Scientist: The target is phage regulatory protein Rha: MSALTVTPVTMSSREIARLTGKQHKNVVRDIREMLQALEEDGSDLSHVAERKDARGYTSEFRLDRELTETLLTGYSVPLRRKVVRRLHELEDATRPKQLQDTVATPVAALVDLAKLTLEHLPNLGENSKQALLSVLTEQALGHKVIPLPKVDEHLMPAGEVGKLLGISGAMVGRLANANGLKISAYGEYRLDKSKHSSKQVESFVYNAAGLGRLRELLAAKQAA

The starting minibinder is: SEEDEKEIERLQNIIEDFIERKEDLIEEFDELYVEPLQKFVEEVGPDNKDAIENERELLMDLYESAKDAAERIYMIIYDSAMEQIEELRNS

This is the structural model for those sequences.
């Protein structure tokens, strides 16, 4: 059984050549000179992987972090940074996977709780469902991906916005349409009823961000 | 109505059941970091103190975050159930 195994990240001589623009044969030579010098001081080099082609020439070395950084001490600062950055990217990919496996146990328990919620409360509102997903995905990913619903935000019909801005509600609607402001960042559509008929209509109601954006647009229009 | 009263009782029982489930999860989460940390120590060696401490802090933060998530999920359940109860009482 493969338990959670941390496999050491290694850097290929071919990738070092690609990142640095050096010929692979020169990278191989540099590695051999480094290994030879380290062998003279008694370092343990048994973990260095070398592949050979059919003729017996080295086709690839693979180095751990320490040996990669040792090799790079003779390289220019920009080339060293490129290789070290790539090594960190490889280590981060391994580390996020390991962290993801460790995270999976509590996330699974939280998902089970959420499943029971949906089974017992099938009429859960859309804002509550979004909040549930936001909590679960934040736990699984370590950062917020799905925003929390805007529960306490005051929503204002165009007439109310117009009173605050000193213009008509019709003008508010025209400014919003002309500038594409009828989107979720600035409010939401609500079904409403005409006072004088049974007809249902949709009207856009604005949040504080929408009011602020309309204020800016109105100020810019008046300055022009 | 008698149907509304039964639904209110059902919703109240859901709130009570989920507080117990949440508390059980919180207790479970308090114990979960130990085994992954022990495995990490075995793999990197006990002398690598900086790596072990960094991993311990990461795991502790993760499980504290999971406990907070359980509390937030319970509050979503509570708010939804209480809203439905209030609608039934006002109908």

How does it sit?

Colleague: Its two helices lie against a largely hydrophobic helical surface. Binder Phe18, Phe29 and Ile73 cover a strip including target Pro106, Leu110, Leu113 and Leu116, while binder Arg72 forms a salt bridge with target Glu138. All structures and binding effects here are computed predictions, not laboratory measurements.

Scientist: Does the first step, I77V, enhance affinity?

Colleague: Yes, predicted affinity rises greatly, making this the current lead. Binder Ile77 touched target Thr117; valine keeps that contact and adds Leu121 as the pose shifts. Losing one carbon may let the helix settle more comfortably.

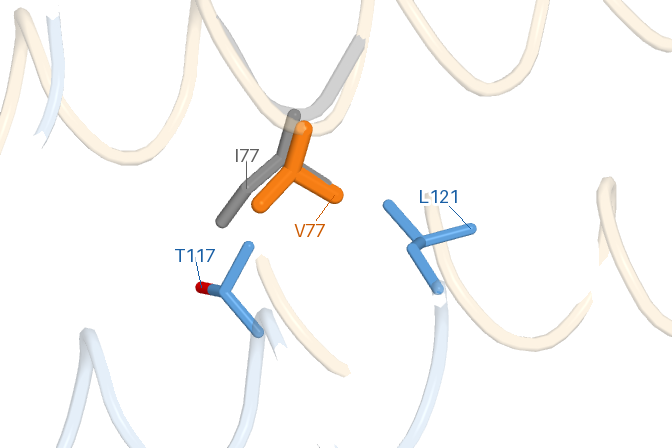
I77V beside target Thr117 and Leu121, with the old side chain gray, the new orange and target residues blue. The close-ups each come from a single predicted structure, whose polar contacts are dashed; the discussion ignores those that don't recur across predictions.

Scientist: How do you rate F29M with R72W?

Colleague: Strongly negative, by prediction. Binder Phe29 lay against target Pro106 and Leu110, and binder Arg72 paired with target Glu138. The variant has no reliable pose. Losing either the ring or the charge could be responsible.

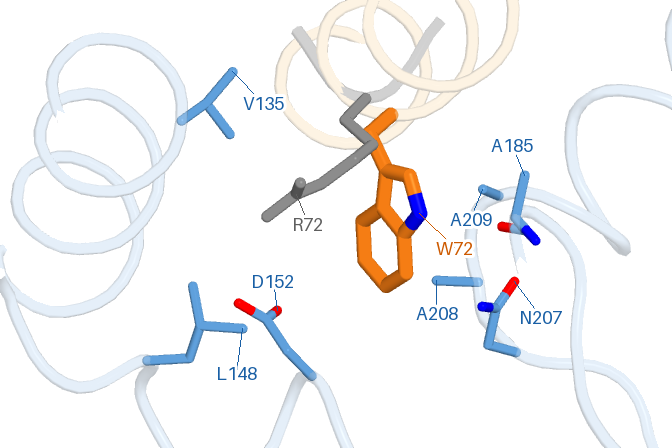
R72W laid onto the earlier pose, near target Val135 and Leu148.

Scientist: Should I expect D68Y with I73L to boost binding?

Colleague: No, expect a steep decline. Binder Asp68 had no stable contact, but Ile73 nestled among target Leu110, Leu113, Leu132 and Val135. Leucine's different branching may fit badly there, though the variant's placement is uncertain and the tyrosine could contribute.

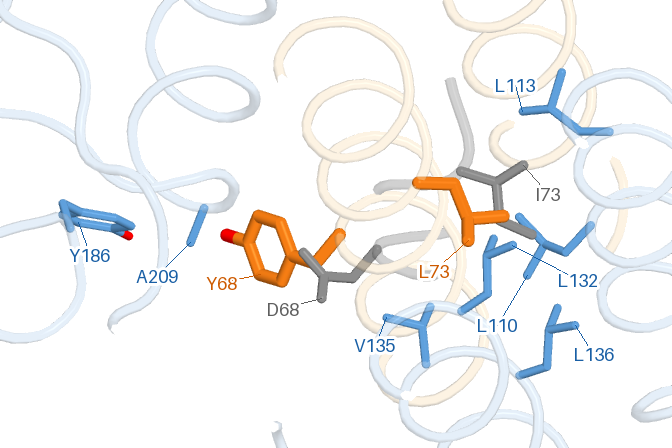
I73L and D68Y, with target residues including Leu110, Leu132 and Tyr186.

Scientist: With F18Q and R21W, is binding poorer or stronger?

Colleague: Far poorer, the prediction says, with no dependable pose. Binder Phe18 and Arg21 both covered target Leu113 and Leu116. Polar glutamine probably suits those leucines badly, and tryptophan may crowd them, but the effects cannot be separated.

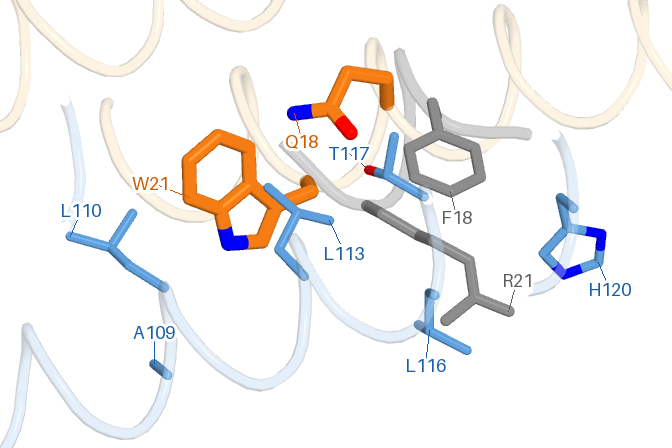
R21W and F18Q laid onto the earlier pose, near target Leu113 and Leu116.

Scientist: Could F29L with D79G strengthen binding?

Colleague: No, modelled binding drops sharply. Binder Leu29 keeps target Pro106 but loses Leu110, and the pose moves. Binder Asp79 had no steady partner, and glycine only grazes target His154. Glycine can destabilize helices, so either replacement might hurt.

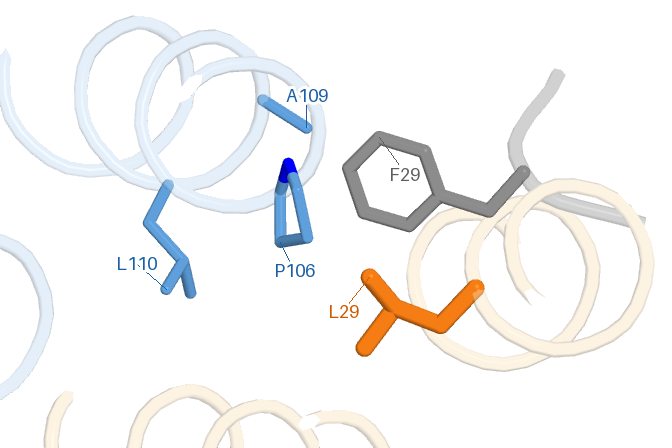
F29L beside target Pro106, Ala109 and Leu110.

Scientist: What does R21K do?

Colleague: Predicted binding holds steady, so the current lead keeps arginine. Both side chains lie against target Leu113 and Leu116, suggesting their hydrocarbon stems serve equally well. The shifted pose adds a hydrogen bond from binder Tyr33 to the target's Thr102 backbone, without evident benefit.

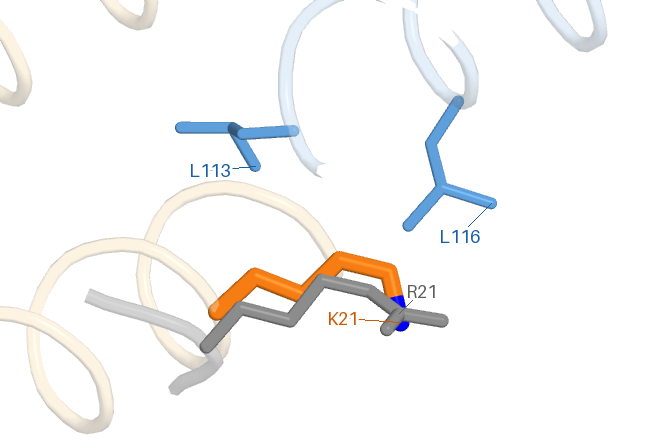
R21K beside target Leu113 and Leu116.

Scientist: Does F18L with L58V enhance affinity?

Colleague: No, computed affinity is greatly diminished, and the binder cannot be placed reliably. Its Phe18 spanned target Leu113, Leu116, Thr117 and His120, while its Leu58 had no consistent contact. I suspect the lost ring, although this step does not isolate it.

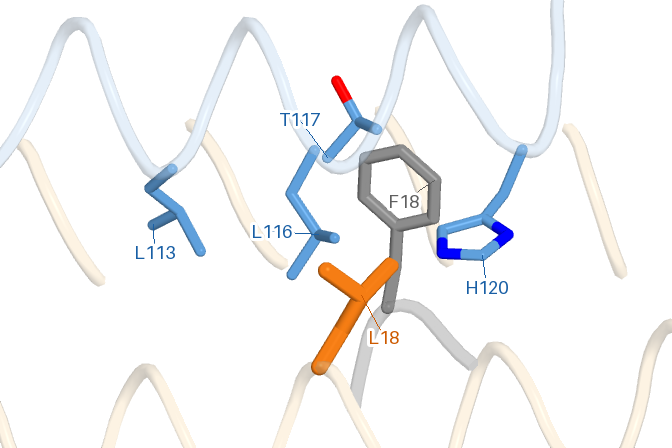
F18L beside target Leu113, Leu116, Thr117 and His120.

Scientist: Is I14V with E55Y positive, negative or null?

Colleague: Positive, as predicted, and both join I77V in the current lead. Binder Val14 retains target His120 and adds Leu121. Binder Glu55 had no steady partner in the previous lead, whereas tyrosine lies against target Leu99, a plausible match for its ring. The pose shifts, and the backbone of binder Glu43 and Val44 hydrogen-bonds to target Arg86. Neither replacement can take sole credit.

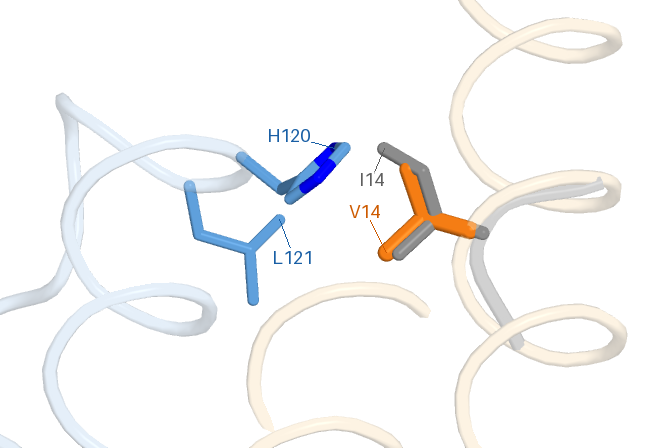
I14V beside target His120 and Leu121.

Scientist: Should I expect a boost from F18I with E43Q?

Colleague: No, expect a decline. Binder Ile18 keeps only target Leu116 from the ring's patch. Binder Gln43 preserves glutamate's contacts with target Arg86 and Ala93, so reduced coverage by isoleucine seems the likelier cause.

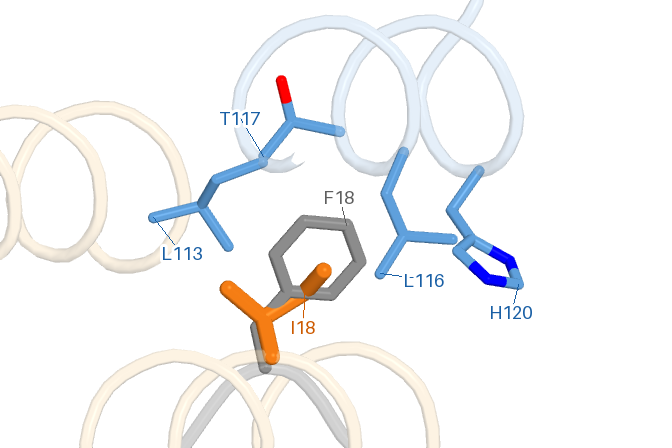
F18I beside target Leu113, Leu116, Thr117 and His120.

Scientist: Does F29W with A69V bind more weakly or more strongly than the current lead?

Colleague: Much more weakly, by prediction. Binder Trp29 keeps target Pro106 and Leu110 but loses Ala109. Binder Val69 reaches beyond target Leu110 to Val135 and Gln139, while binder Ile73 and Ser65 lose their respective contacts with those two. The added bulk may displace its neighbors.

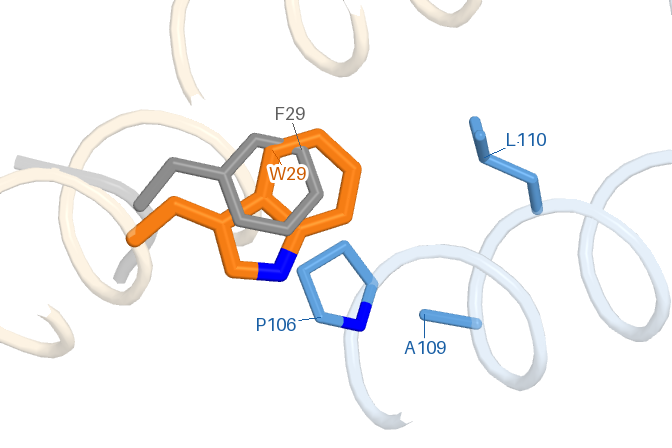
F29W beside target Pro106, Ala109 and Leu110.

Scientist: Could F18V alone improve binding?

Colleague: No, it is expected to reduce it. Valine only brushes target Leu113, Leu116 and Thr117 and loses His120. This isolated replacement supports the idea that the patch needs phenylalanine's reach and broad face.

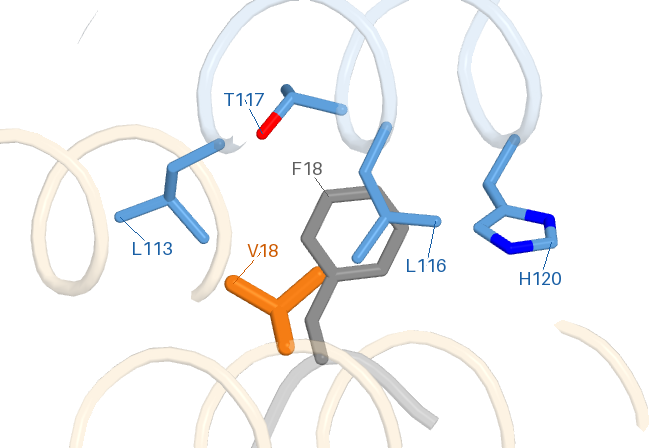
F18V beside target Leu113, Leu116, Thr117 and His120.

Scientist: What does I76F do to binding?

Colleague: It greatly weakens modelled binding. Binder Ile76 fitted against target Ala131 and Leu132; phenylalanine retains only Leu132, and binder Val14 loses target Leu121. The ring may be too bulky for this spot.

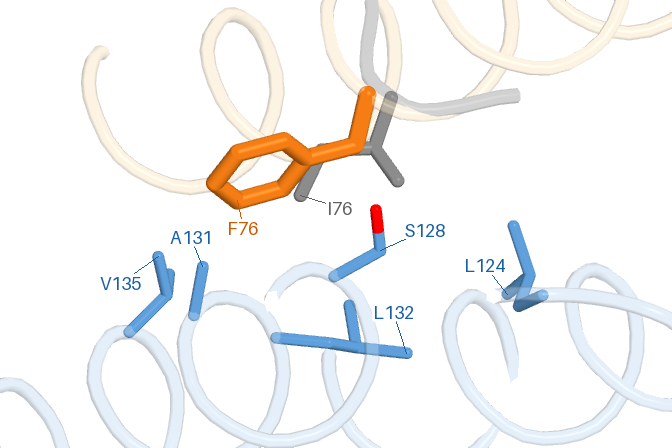
I76F near target Ser128, Ala131 and Leu132.

Scientist: Does P36I enhance affinity?

Colleague: No, predicted affinity is comparable, so proline stays. Binder Pro36 skimmed target Thr102, and isoleucine meets it more fully. Contacts lost elsewhere, including binder Leu25 with target Leu113, may offset that.

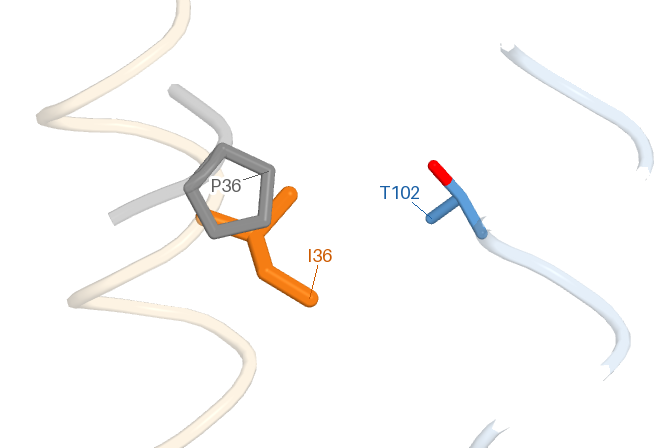
P36I beside target Thr102.

Scientist: How would you rate D61A?

Colleague: Most likely null, going by the prediction, and it is not kept. Binder Asp61 hardly reached target His143, and alanine has no stable contact, so there was apparently little to lose.

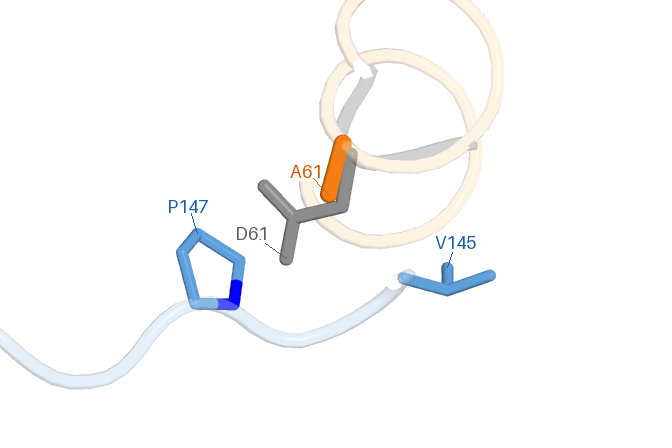
D61A near target Val145 and Pro147.

Scientist: Should I expect Y63F to help?

Colleague: No, expect no change; tyrosine stays. Removing the hydroxyl costs a hydrogen bond to the target's Thr102 backbone, but the ring still rests on Thr102 and Pro106. That bond appears dispensable.

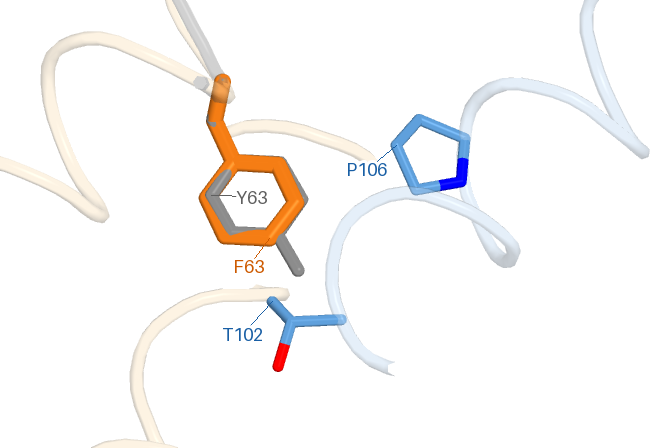
Y63F beside target Thr102 and Pro106.

Scientist: Is binding poorer or stronger with F29V?

Colleague: It is predicted to be poorer. Binder Phe29 covered target Pro106, Ala109 and Leu110, whereas valine scarcely reaches Pro106. Binder Leu25 and Leu32 pick up contacts on that patch, but apparently cannot substitute for the ring.

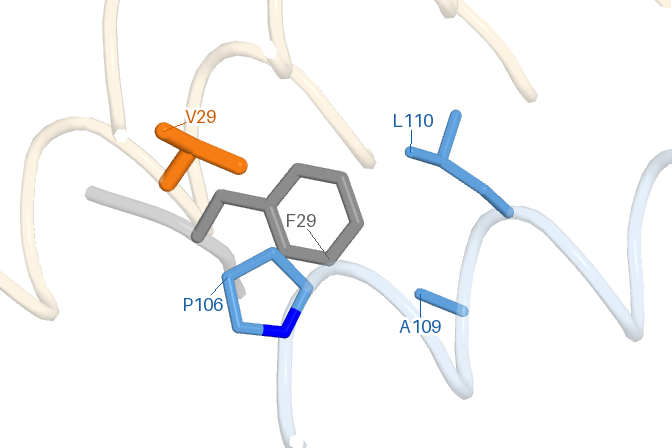
F29V beside target Pro106, Ala109 and Leu110.

Scientist: Could N48D with L58F boost binding?

Colleague: Yes, a boost is predicted, and both enter the current lead. In the binder's loop, Asn48 hydrogen-bonded to target Arg62; negatively charged aspartate instead forms a salt bridge with Arg86. Binder Leu58 touched target Leu4, while phenylalanine lies on Leu99 and Thr102. The pose shifts, bringing binder Asp50 to target Ser12 and breaking the backbone bonds to target Arg86. Charge pairing, the larger hydrophobic face, or both may explain the gain.

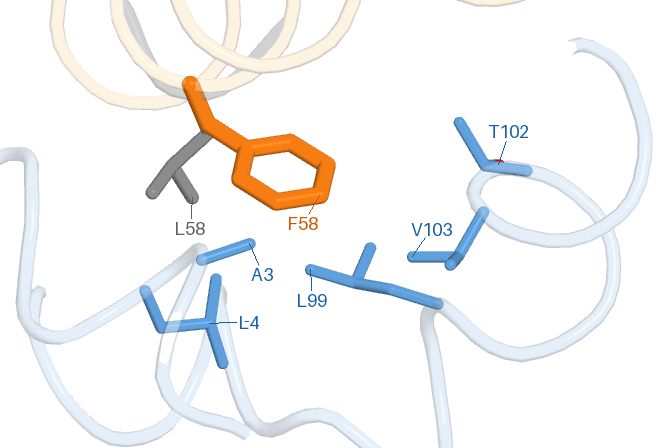
L58F near target Leu4, Leu99 and Thr102.

Scientist: What do D50E and D61S do together?

Colleague: Nothing notable to computed binding, so neither is kept. Binder Asp50 hydrogen-bonded to target Ser12 and paired with Arg62; glutamate holds neither. Binder Ser61 loses aspartate's hydrogen bond to target Thr7. Relief of repulsion from target Glu15 might compensate, but the contacts do not clearly explain the tie.

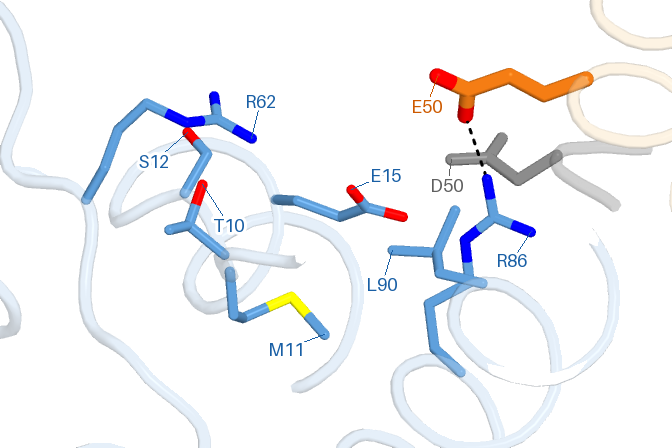
D50E near target Ser12, Glu15 and Arg62.

Scientist: Which design ranks best overall?

Colleague: The one carrying I14V, N48D, E55Y, L58F and I77V. It is predicted to bind far better than the start, with a confidently modelled interface: SEEDEKEIERLQNVIEDFIERKEDLIEEFDELYVEPLQKFVEEVGPDDKDAIENYREFLMDLYESAKDAAERIYMIVYDSAMEQIEELRNS

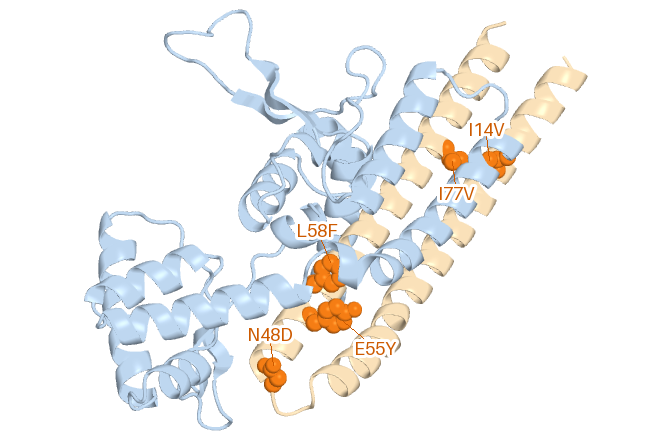
The final complex, with the target pale blue, the binder pale orange and side chains differing from the start as orange spheres.

Scientist: So what does this target want from a binder?

Colleague: The predictions favor closely fitted hydrophobic side chains along the target's Pro106 to Val135 surface. That means phenylalanine at binder positions 18 and 29, isoleucine at 76 and probably 73, and the smaller valine at 77. Paired steps also support binder Val14, aromatic rings at 55 and 58 near target Leu99 and Thr102, and aspartate at binder position 48 facing target Arg86.

Binder positions 21, 36, 50, 61 and 63 tolerate the replacements tried, and several polar contacts look optional. The predictions argue against shrinking the phenylalanines at 18 and 29 or adding bulk at 76 and 77. Enlarging 29 and 69 together is disfavored too, as, less certainly, are removing the charge at 72 and putting glycine into the helix at 79.